# An antibody Fv against a RelE/ParE family toxin

## The starting interface

The target is a type II toxin-antitoxin system toxin of the RelE/ParE family, from an Anaerolineae bacterium, and the binder is an antibody Fv. Structures and binding changes alike are computer predictions, not lab measurements.

Target: MAGYKVVLSKRASKGLARLSPAARRTAEQVIETYLTTTPLTPIPGKTKRLRGKLAYLMQYDLSYGDRLWYWVDQAEHKVYIEYIGPHP

Starting design: VH: QVKLVESGGGVVQPGRSLRLSCEASGFTDGFNLMHWVRQAPGKGLEWVAVINSDGTQIYYADSVKGRFTISRDNSKNTVFMQMDSLRAEDTAVYYCHREDFDDDYYFDYWGQGTLVTVSS VL: DIQMTQSPSTLSASVGDRVTITCRASQSIDDFLAWYQQKAGKAPKLLIYKASTLQSGVPSRFSGSGSETDFTLTISSLQPDDVATYYCQQDKNITDTFGQGTKVEIK

Backbone model:
């Protein structure tokens, strides 16, 4: 069974490191489980597609105040994480 | 102060190449999109190309596809545009245009432009 | 691809006049429409984004309205400083399509 390879941008890696320990643990779990296995399956209340110029991105709500932005390359079986950080 | 500085413009003959650079300084970390937008003398604005923060999303206007290549080197905070097989209709001022998407704030920045003239 | 059509191409008005510029998209862009001002020899300056949100530092005589395919930029009382070319731009997607521009002049 093919899984997805998750690739963090340099910015996303820095954002991950800046999270609180609890929030970072949650983000790492999302990366290791959801994003690696079924990143195309929406999770109501957790995932949504961004709008406008950012519509190529999905958002995963890590916790109140933190989120993860990503897109899925189905052809290459990769998930690119572009941003990890606080909610506006 | 944040700043975008384009360079690499000049006068060249048709069929030749030029490489434009756009150096960004003073910007904070965050998700950004970098564009090239050009304007022929006396004409309107024409979007040319875009590259996202990690270089994984790249798109071109049909008028330049196959001839121009946008790239970036984040260690130098610089975006490039390699322009091959230049034509007279590529004569324009080329602007570097940056959009920052940080903490849901939207910021829009333009360089002063660099002139490319393609003539016999 | 999304095409943006502006009208008029050129507009002459007196100081104090209400000026209206329209922009039509070839397909719905929701409210993802920006307006730029460009003065001769200078880079464009963002005036309005999301159809109606004024950018910080832009005079309140500028306003934007519309959604879907039909959009309007209004200058409630034209000032000499407003002599410029105005562009609409769709930002529904990552490929920024501009209208052809509207040149505003003082009579």
């Amino acid at each position: 069974m093919a899984g997805y390879k998750v690739v963090l941008s340099k910015r996303a890696s820095k954002g991950l490191a800046r999270l609180s320990p609890a929030a970072r643990r949650t983000a790492e779990q999302v990366i290791e489980t959801y994003l690696t296995t079924t990143p195309l399956t929406p999770i109501p209340g957790k995932t949504k597609r961004l709008r406008g110029k950012l519509a190529y991105l999905m958002q995963y709500d890590l916790s109140y105040g933190d989120r993860l932005w990503y897109w899925v390359d189905q052809a290459e079986h990769k998930v690119y994480i572009e941003y990890i950080g606080p909610h506006p | 102060q944040v700043k975008l500085v384009e360079s690499g413009g000049g006068v060249v003959q048709p069929g030749r190449s030029l490489r434009l650079s756009c150096e960004a300084s003073g910007f904070t970390d965050g998700f950004n999109l970098m564009h090239w937008v050009r304007q022929a003398p006396g004409k309107g604005l024409e979007w040319v190309a875009v590259i996202n923060s990690d270089g994984t999303q790249i798109y071109y206007a049909d008028s330049v596809k196959g001839r121009f290549t946008i790239s970036r080197d984040n260690s130098k905070n610089t975006v490039f545009m390699q322009m091959d097989s230049l034509r007279a209709e590529d004569t324009a001022v080329y602007y570097c245009h940056r959009e920052d998407f940080d903490d849901d704030y939207y910021f829009d920045y333009w360089g002063q432009g660099t002139l490319v003239t393609v003539s016999s | 691809d999304i095409q943006m059509t502006q009208s008029p191409s050129t507009l002459s008005a007196s100081v104090g006049d209400r000026v209206t510029i329209t922009c039509r998209a070839s397909q719905s862009i929701d409210d993802f429409l920006a307006w730029y001002q460009q003065k001769a020899g200078k880079a464009p300056k963002l005036l309005i984004y999301k159809a109606s949100t004024l950018q910080s530092g832009v005079p309140s005589r500028f306003s934007g309205s519309g959604s879907e395919t039909d959009f309007t930029l209004t200058i409630s009382s034209l000032q000499p400083d407003d002599v410029a070319t105005y562009y609409c731009q769709q930002d529904k997607n990552i490929t920024d399509t501009f209208g052809q521009g509207t040149k505003v002049e003082i009579k």

Binder residues carry H: for the heavy chain or L: for the light chain, numbered sequentially along each. Target residues have no prefix.

The Fv sits across the target loop from R51 to L57 and the neighboring strands. H:F31 rests against L54, L57, W69 and E82. CDR-H2 reaches Y56, W71, Y80 and E82, and hydrogen-bonds to R11 on a helix. H:E99 and L:D96 form salt bridges with K53, while L:D30 pairs with R51 and H:D29 with K14.

## CDR-H1 and CDR-H2 at the helix and strands

In silico, H:G30A + H:M34N + H:N52S + H:Q57K should raise affinity for the target. H:K57 keeps the glutamine's packing on Y56 and also reaches W71, plausibly because a long, cationic side chain lies well against aromatic rings. H:A30 loses a backbone hydrogen bond to R11, H:S52 gives up hydrogen bonds to Y56 and E82, and H:F31 leaves L57. Position H:34 makes no steady contact either way. No single mutation can take the credit, and all four pass into the current lead.

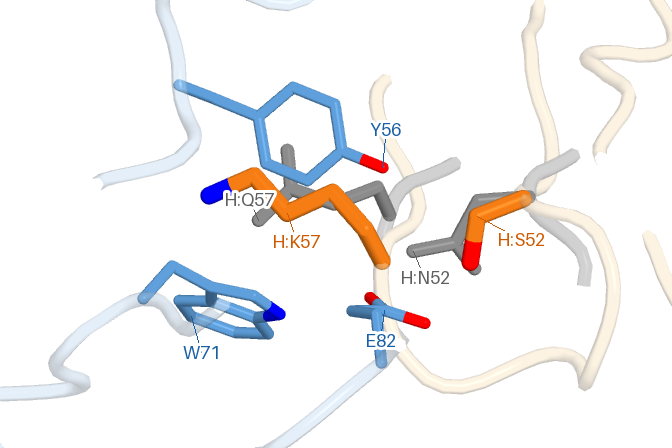
H:Q57K and H:N52S beside Y56, W71 and E82, with old side chains gray, new ones orange and target residues blue. Each close-up shows one of several predicted models, with close polar atoms joined by dashes; only those that persist from model to model count as bonds in the text.

The variant carrying H:S52K + H:S53W is predicted to bind far more weakly than the current lead. H:S52 previously grazed Y56 and E82, and H:S53 hydrogen-bonded to R11. The variant has no reliable pose, so its contacts are unknown. Two large side chains may crowd a space that held two serines.

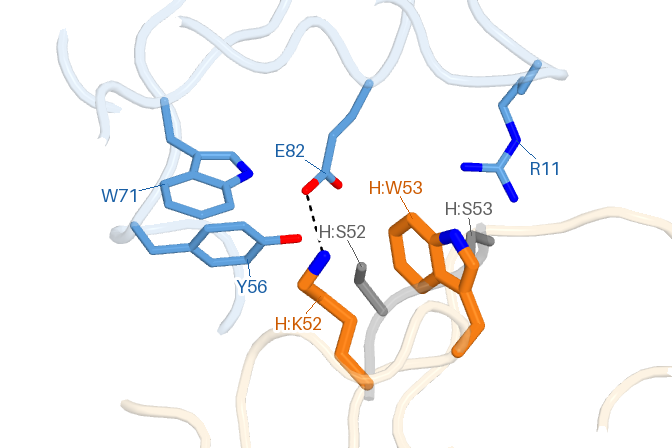
H:S52K and H:S53W with R11, Y56, W71 and E82.

Where H:S53D is made, predicted affinity climbs sharply. The serine's hydrogen bond to R11 becomes a salt bridge with added packing, as suits a carboxylate facing an arginine. Nearby, H:L33 gains contact with K53 and L54, and H:S52 settles against Y56. This gain belongs to one mutation, which joins the current lead.

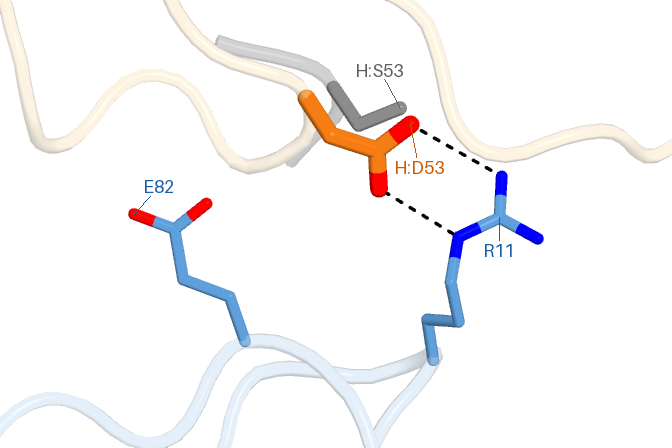
H:S53D with R11 and E82.

With H:T56S, affinity will probably stay put. Serine keeps the threonine's hydrogen bonds to W71 and E82 and its packing on W71 and Y80. The methyl group therefore seems dispensable, though the lead retains threonine.

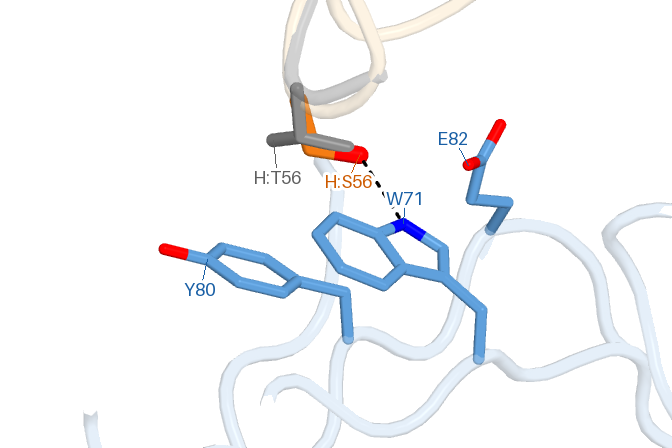
H:T56S with W71, Y80 and E82.

## The K53 loop and its surroundings

H:E99V + L:D96E should, by computation, lower affinity greatly. Both original residues form salt bridges with K53, and neither replacement holds a steady contact, even though L:E96 keeps its charge. The pose shifts: H:D29 trades R11 for R18, H:F31 meets R11 and H:D102 meets P88, while H:L33 leaves L54 and H:S52 leaves Y56. Losing both bridges may loosen the Fv's hold on the loop.

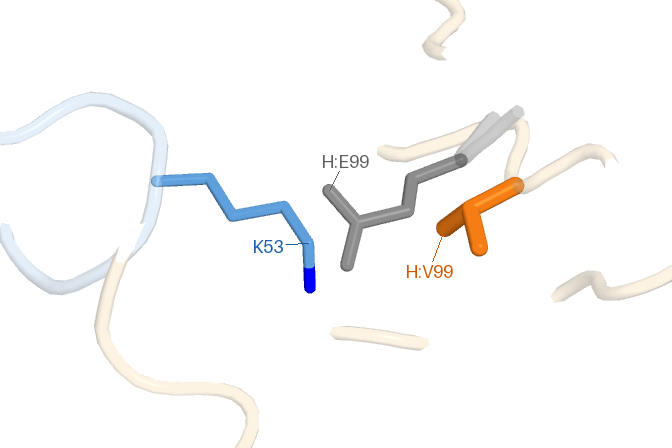
H:E99V beside K53.

The variant with H:E99V alone is also predicted to fall far behind the current lead, and it yields no trustworthy pose. Valine cannot reproduce the glutamate's salt bridge to K53, which suggests that this lead relies on it. The previous loss can thus be explained without blaming L:D96E.

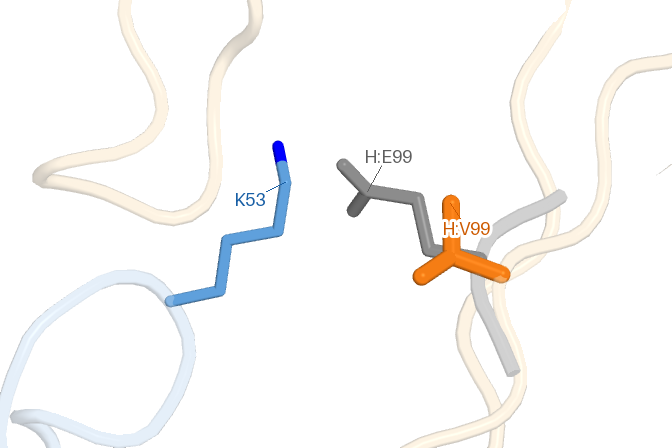
H:E99V with the target's K53.

Where H:F31L + L:F32V + L:D91T + L:N93S are made, modelled affinity drops steeply. H:L31 keeps W69 and touches R11, but loses the phenylalanine's contacts with L54 and E82. L:V32 keeps G52 but loses R51. L:T91 retains a backbone hydrogen bond to K53 without the packing or salt bridge, and position L:93 stays peripheral. The pose shifts, again moving H:D29 from R11 to R18. Replacing two rings with smaller side chains may leave too little surface in contact, but the effects cannot be separated.

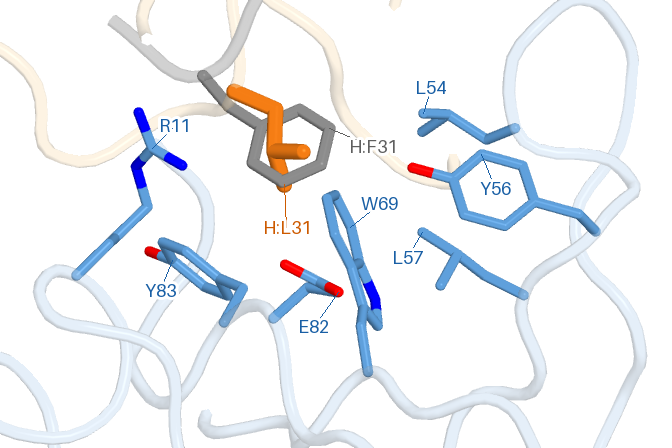
H:F31L among R11, L54, Y56, L57, W69, E82 and Y83.

With H:D53E + H:E99V, affinity will probably decrease by a wide margin. The original residues pair with R11 and K53 respectively, and the variant has no dependable pose. Since H:E99V alone does similar damage to this lead, the result says little about glutamate at H:53.

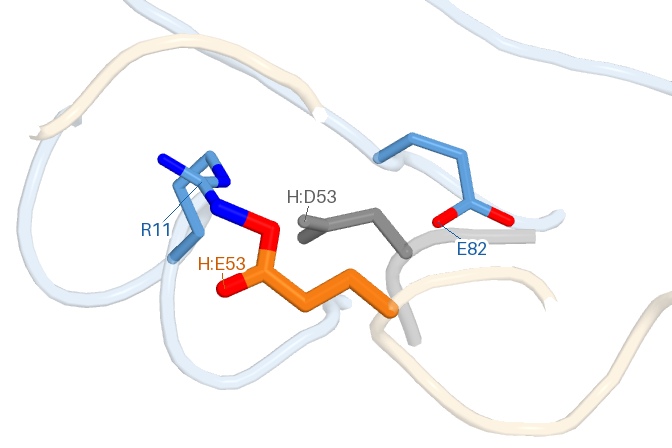
H:D53E with R11 and E82.

In silico, L:F32W + L:Q89R should leave affinity about the same. Tryptophan lies against R51 and G52 just as phenylalanine does. L:R89 brings a positive charge close to K53, which the glutamine only brushed. That is unfavorable in principle, yet the pair shows no clear net cost. Neither mutation is kept.

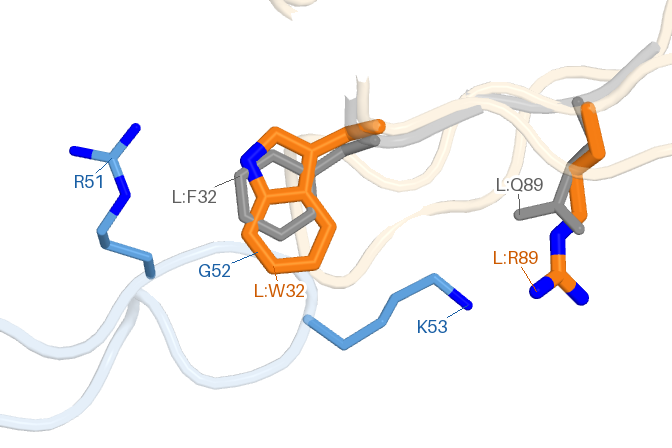
L:F32W and L:Q89R with R51, G52 and K53.

## Across the heavy-chain loops

The variant carrying H:F31L + H:S52N + H:T56E + H:D104Y is predicted to bind much worse than the current lead. H:L31 holds L54 and W69 but exchanges E82 for R11, and H:N52 loses the serine's packing on Y56. H:E56 still lies against W71 and Y80 but no longer hydrogen-bonds to W71 or E82. Position H:104 stays marginal near P88.

Elsewhere, H:D53 loses its packing on R11 and sits close to the like-charged E82, and H:D54 leaves S9. An extra acid in place of a hydroxyl beside E82 is a plausible cause, though the mutations share the blame.

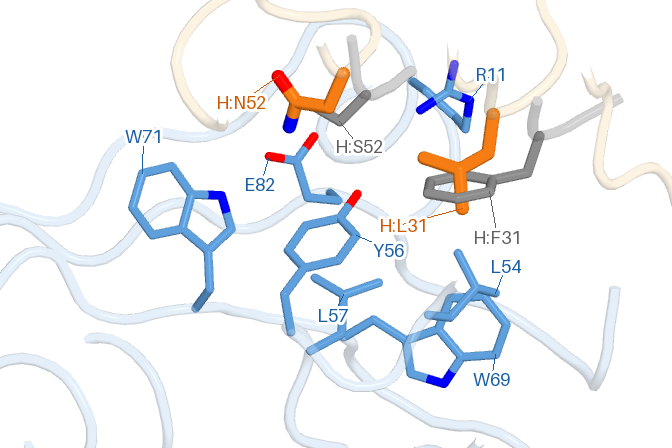
H:F31L and H:S52N with R11, L54, Y56, L57, W69, W71 and E82.

Where H:Y106E is made, predicted affinity is preserved. Neither side chain steadily touches the target here, which fits the lack of effect, although H:D53 loses its packing on R11. The tyrosine stays.

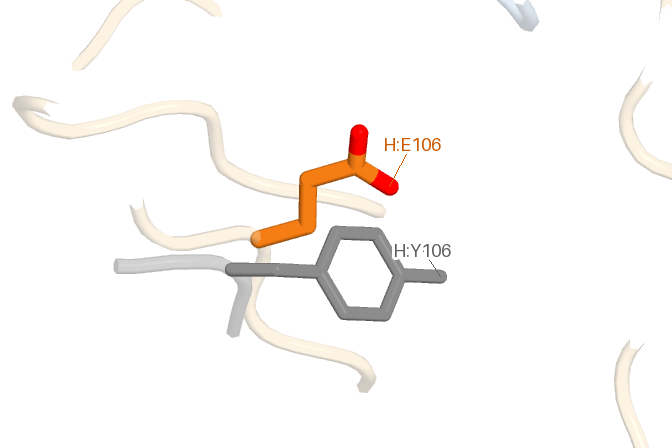
H:Y106E, with no target residue close enough to be drawn.

With H:L33G + L:D30H, affinity is expected to decrease greatly. Glycine has no side chain to replace the leucine's packing on K53 and L54, and histidine lacks the negative charge that pairs L:D30 with R51. No convincing pose emerges, and either loss could be responsible.

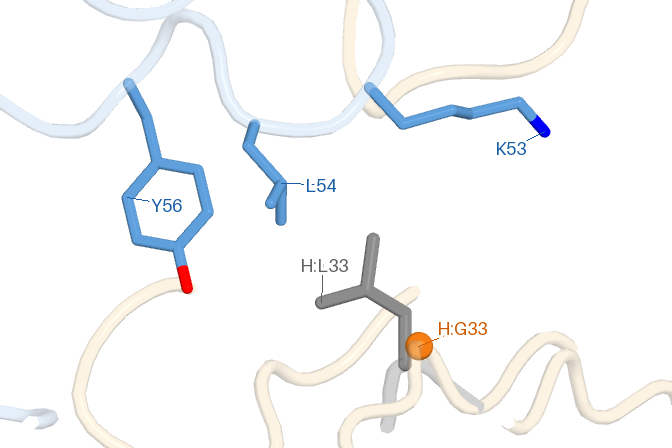
H:L33G with K53, L54 and Y56, the variant laid onto the earlier design's pose.

H:S52N should, as modelled, make little difference to affinity. Restoring the starting asparagine replaces packing on Y56 with hydrogen bonds to Y56 and E82, while H:T56 loses its hold on W71. These changes may cancel, and the lead keeps serine. Asparagine alone is thus unlikely to explain the steep loss in the earlier variant that contained it.

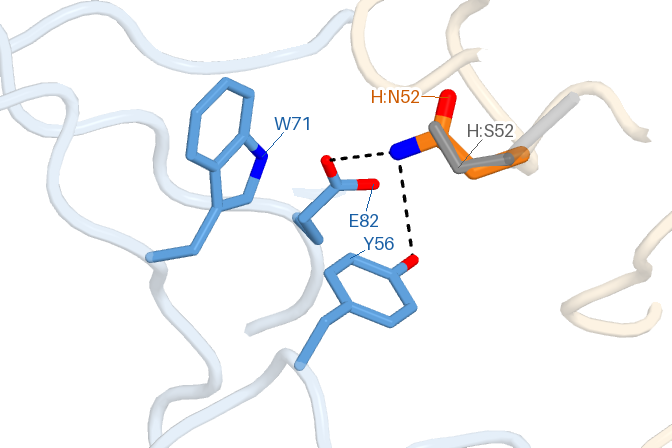
H:S52N with Y56, W71 and E82.

## Around E82, K53 and the loop at P88

The variant carrying H:D54G + H:E99V is predicted to outperform the current lead. H:D54 lay against S9 and E82, placing two negative charges together. Glycine removes that pairing and hydrogen-bonds to E82 through its backbone. H:S52 also gains a hydrogen bond to E82, H:F31 reaches Y83, and H:L33 moves from L54 to Y56. H:V99 packs against K53 without a salt bridge.

H:E99V alone was very costly in this same lead, so H:D54G more than rescues it. Relieving repulsion at E82 probably seats the Fv well enough to spare one bridge to K53. Whether valine itself now helps is untested. Both mutations enter the current lead.

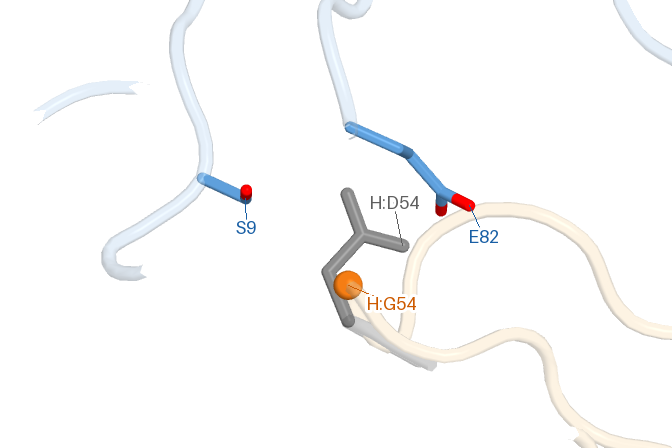
H:D54G with S9 and E82.

Where H:G55A + H:F101Q + H:D103H + L:D91Y are made, computed affinity holds steady. H:A55, like the glycine, only skims E82. H:Q101 keeps L54 and exchanges K53 for W69. H:H103 preserves the backbone hydrogen bond to P88. L:Y91 loses the salt bridge to K53 but keeps the packing and backbone bond, and H:H35 gains a hydrogen bond to that lysine. Backbone contacts can survive a change of side chain, which may explain the tolerance. The lead is unchanged.

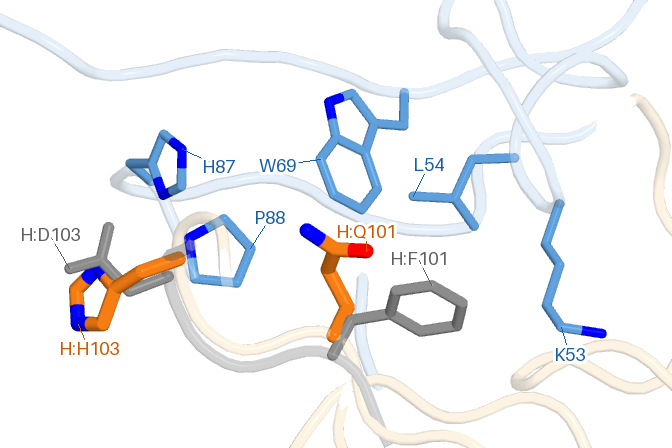
H:F101Q and H:D103H with K53, L54, W69, H87 and P88.

With H:F31S + H:N32M + H:D103N + L:D91R, affinity will probably fall a long way. H:F31 touched L54, L57, W69, E82 and Y83, whereas serine makes no steady contact. H:M32, replacing an asparagine that grazed R11, takes over only L54, W69 and E82. H:N103 loses the backbone bond to P88. L:R91 keeps the packing and backbone bond at K53, but puts a positive charge where an acid paired with it. Loss of the ring is a likely contributor, though it is not isolated.

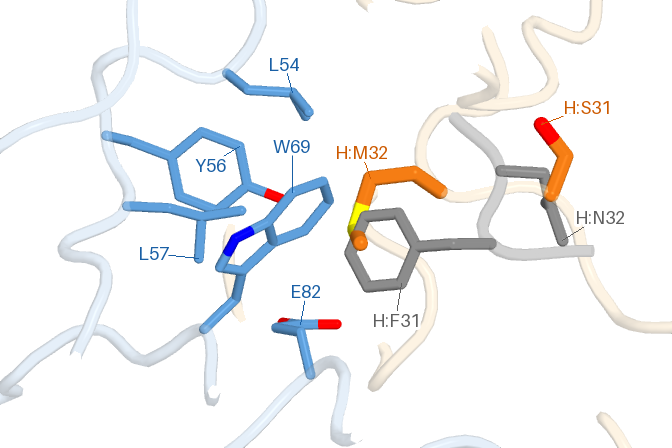
H:F31S and H:N32M with L54, Y56, L57, W69 and E82, the old binder laid onto the new pose.

In silico, L:F32E should not appreciably alter affinity. Packing on R51 and G52 gives way to a salt bridge with R51, so charge pairing appears able to stand in for a ring here. Meanwhile L:K50 comes near the like-charged R51, and H:G54 loses its bond to E82, perhaps offsetting any gain. Phenylalanine is retained.

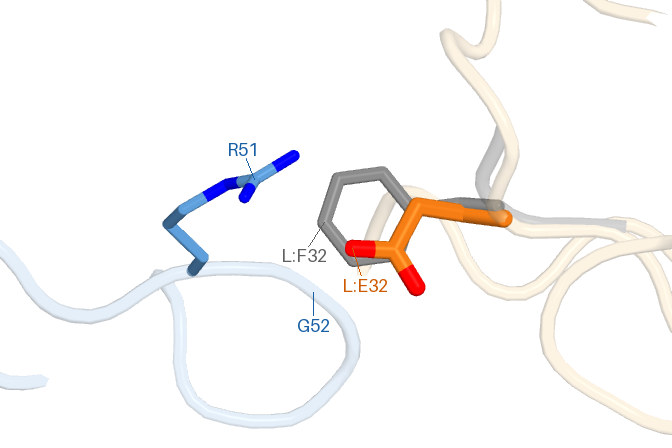
L:F32E with R51 and G52.

The variant carrying H:D53E + H:G54A + H:V99N + H:D102Y is predicted to match the current lead. H:E53 keeps the packing and salt bridge at R11. H:A54 rests against E82 in place of the backbone bond, still without a charge. H:N99 packs on K53 as valine does, and position H:102 remains at the fringe of P88. H:D103 gains contacts with H87, while H:F31 leaves Y83 and H:T56 leaves W71. The main pairings survive, which may account for the tie, and the lead stands.

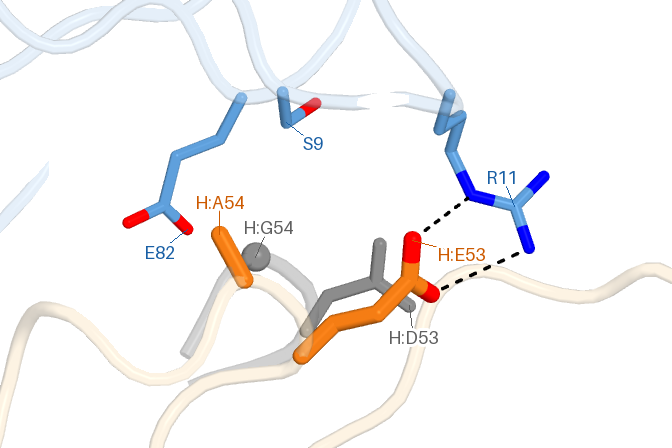
H:D53E and H:G54A with S9, R11 and E82.

## The resulting interface

The best design overall carries H:G30A + H:M34N + H:N52S + H:S53D + H:D54G + H:Q57K + H:E99V, with the light chain unchanged. It has a confidently modelled interface and is predicted to bind far better than the start.

Final design: VH: QVKLVESGGGVVQPGRSLRLSCEASGFTDAFNLNHWVRQAPGKGLEWVAVISDGGTKIYYADSVKGRFTISRDNSKNTVFMQMDSLRAEDTAVYYCHRVDFDDDYYFDYWGQGTLVTVSS VL: DIQMTQSPSTLSASVGDRVTITCRASQSIDDFLAWYQQKAGKAPKLLIYKASTLQSGVPSRFSGSGSETDFTLTISSLQPDDVATYYCQQDKNITDTFGQGTKVEIK

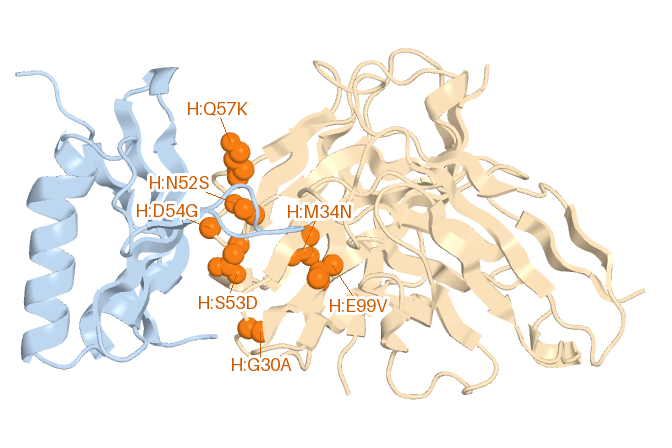
The whole final complex, with the target pale blue, the binder pale orange and side chains that differ from the start as orange spheres.

Against this target, the predictions favor an acid at H:53 facing R11. Aspartate gives the clearest single gain, and glutamate is tolerated in combination. Around E82 they favor small, uncharged residues: glycine or alanine at H:54, serine or asparagine at H:52, and threonine or serine at H:56. Lysine at H:57 fits against Y56 and W71, though it is never tested alone.

The hydrophobic patch at L54, L57, W69 and Y83 appears to want phenylalanine at H:31. Every variant that shrinks it fares much worse in the predictions, although each has other mutations too. The best design holds K53 through packing from H:L33 and CDR-H3 and through the acids L:D91 and L:D96. R51 pairs with L:D30 and accepts either an aromatic ring or glutamate at L:32.

The predictions argue against acids at H:54 or H:56 beside E82, large side chains at H:52 and H:53 together, and removing H:L33 and L:D30 at once. They also argue against giving up the H:E99 bridge to K53 while H:D54 still faces E82. With that repulsion gone, a neutral residue at H:99 appears sufficient.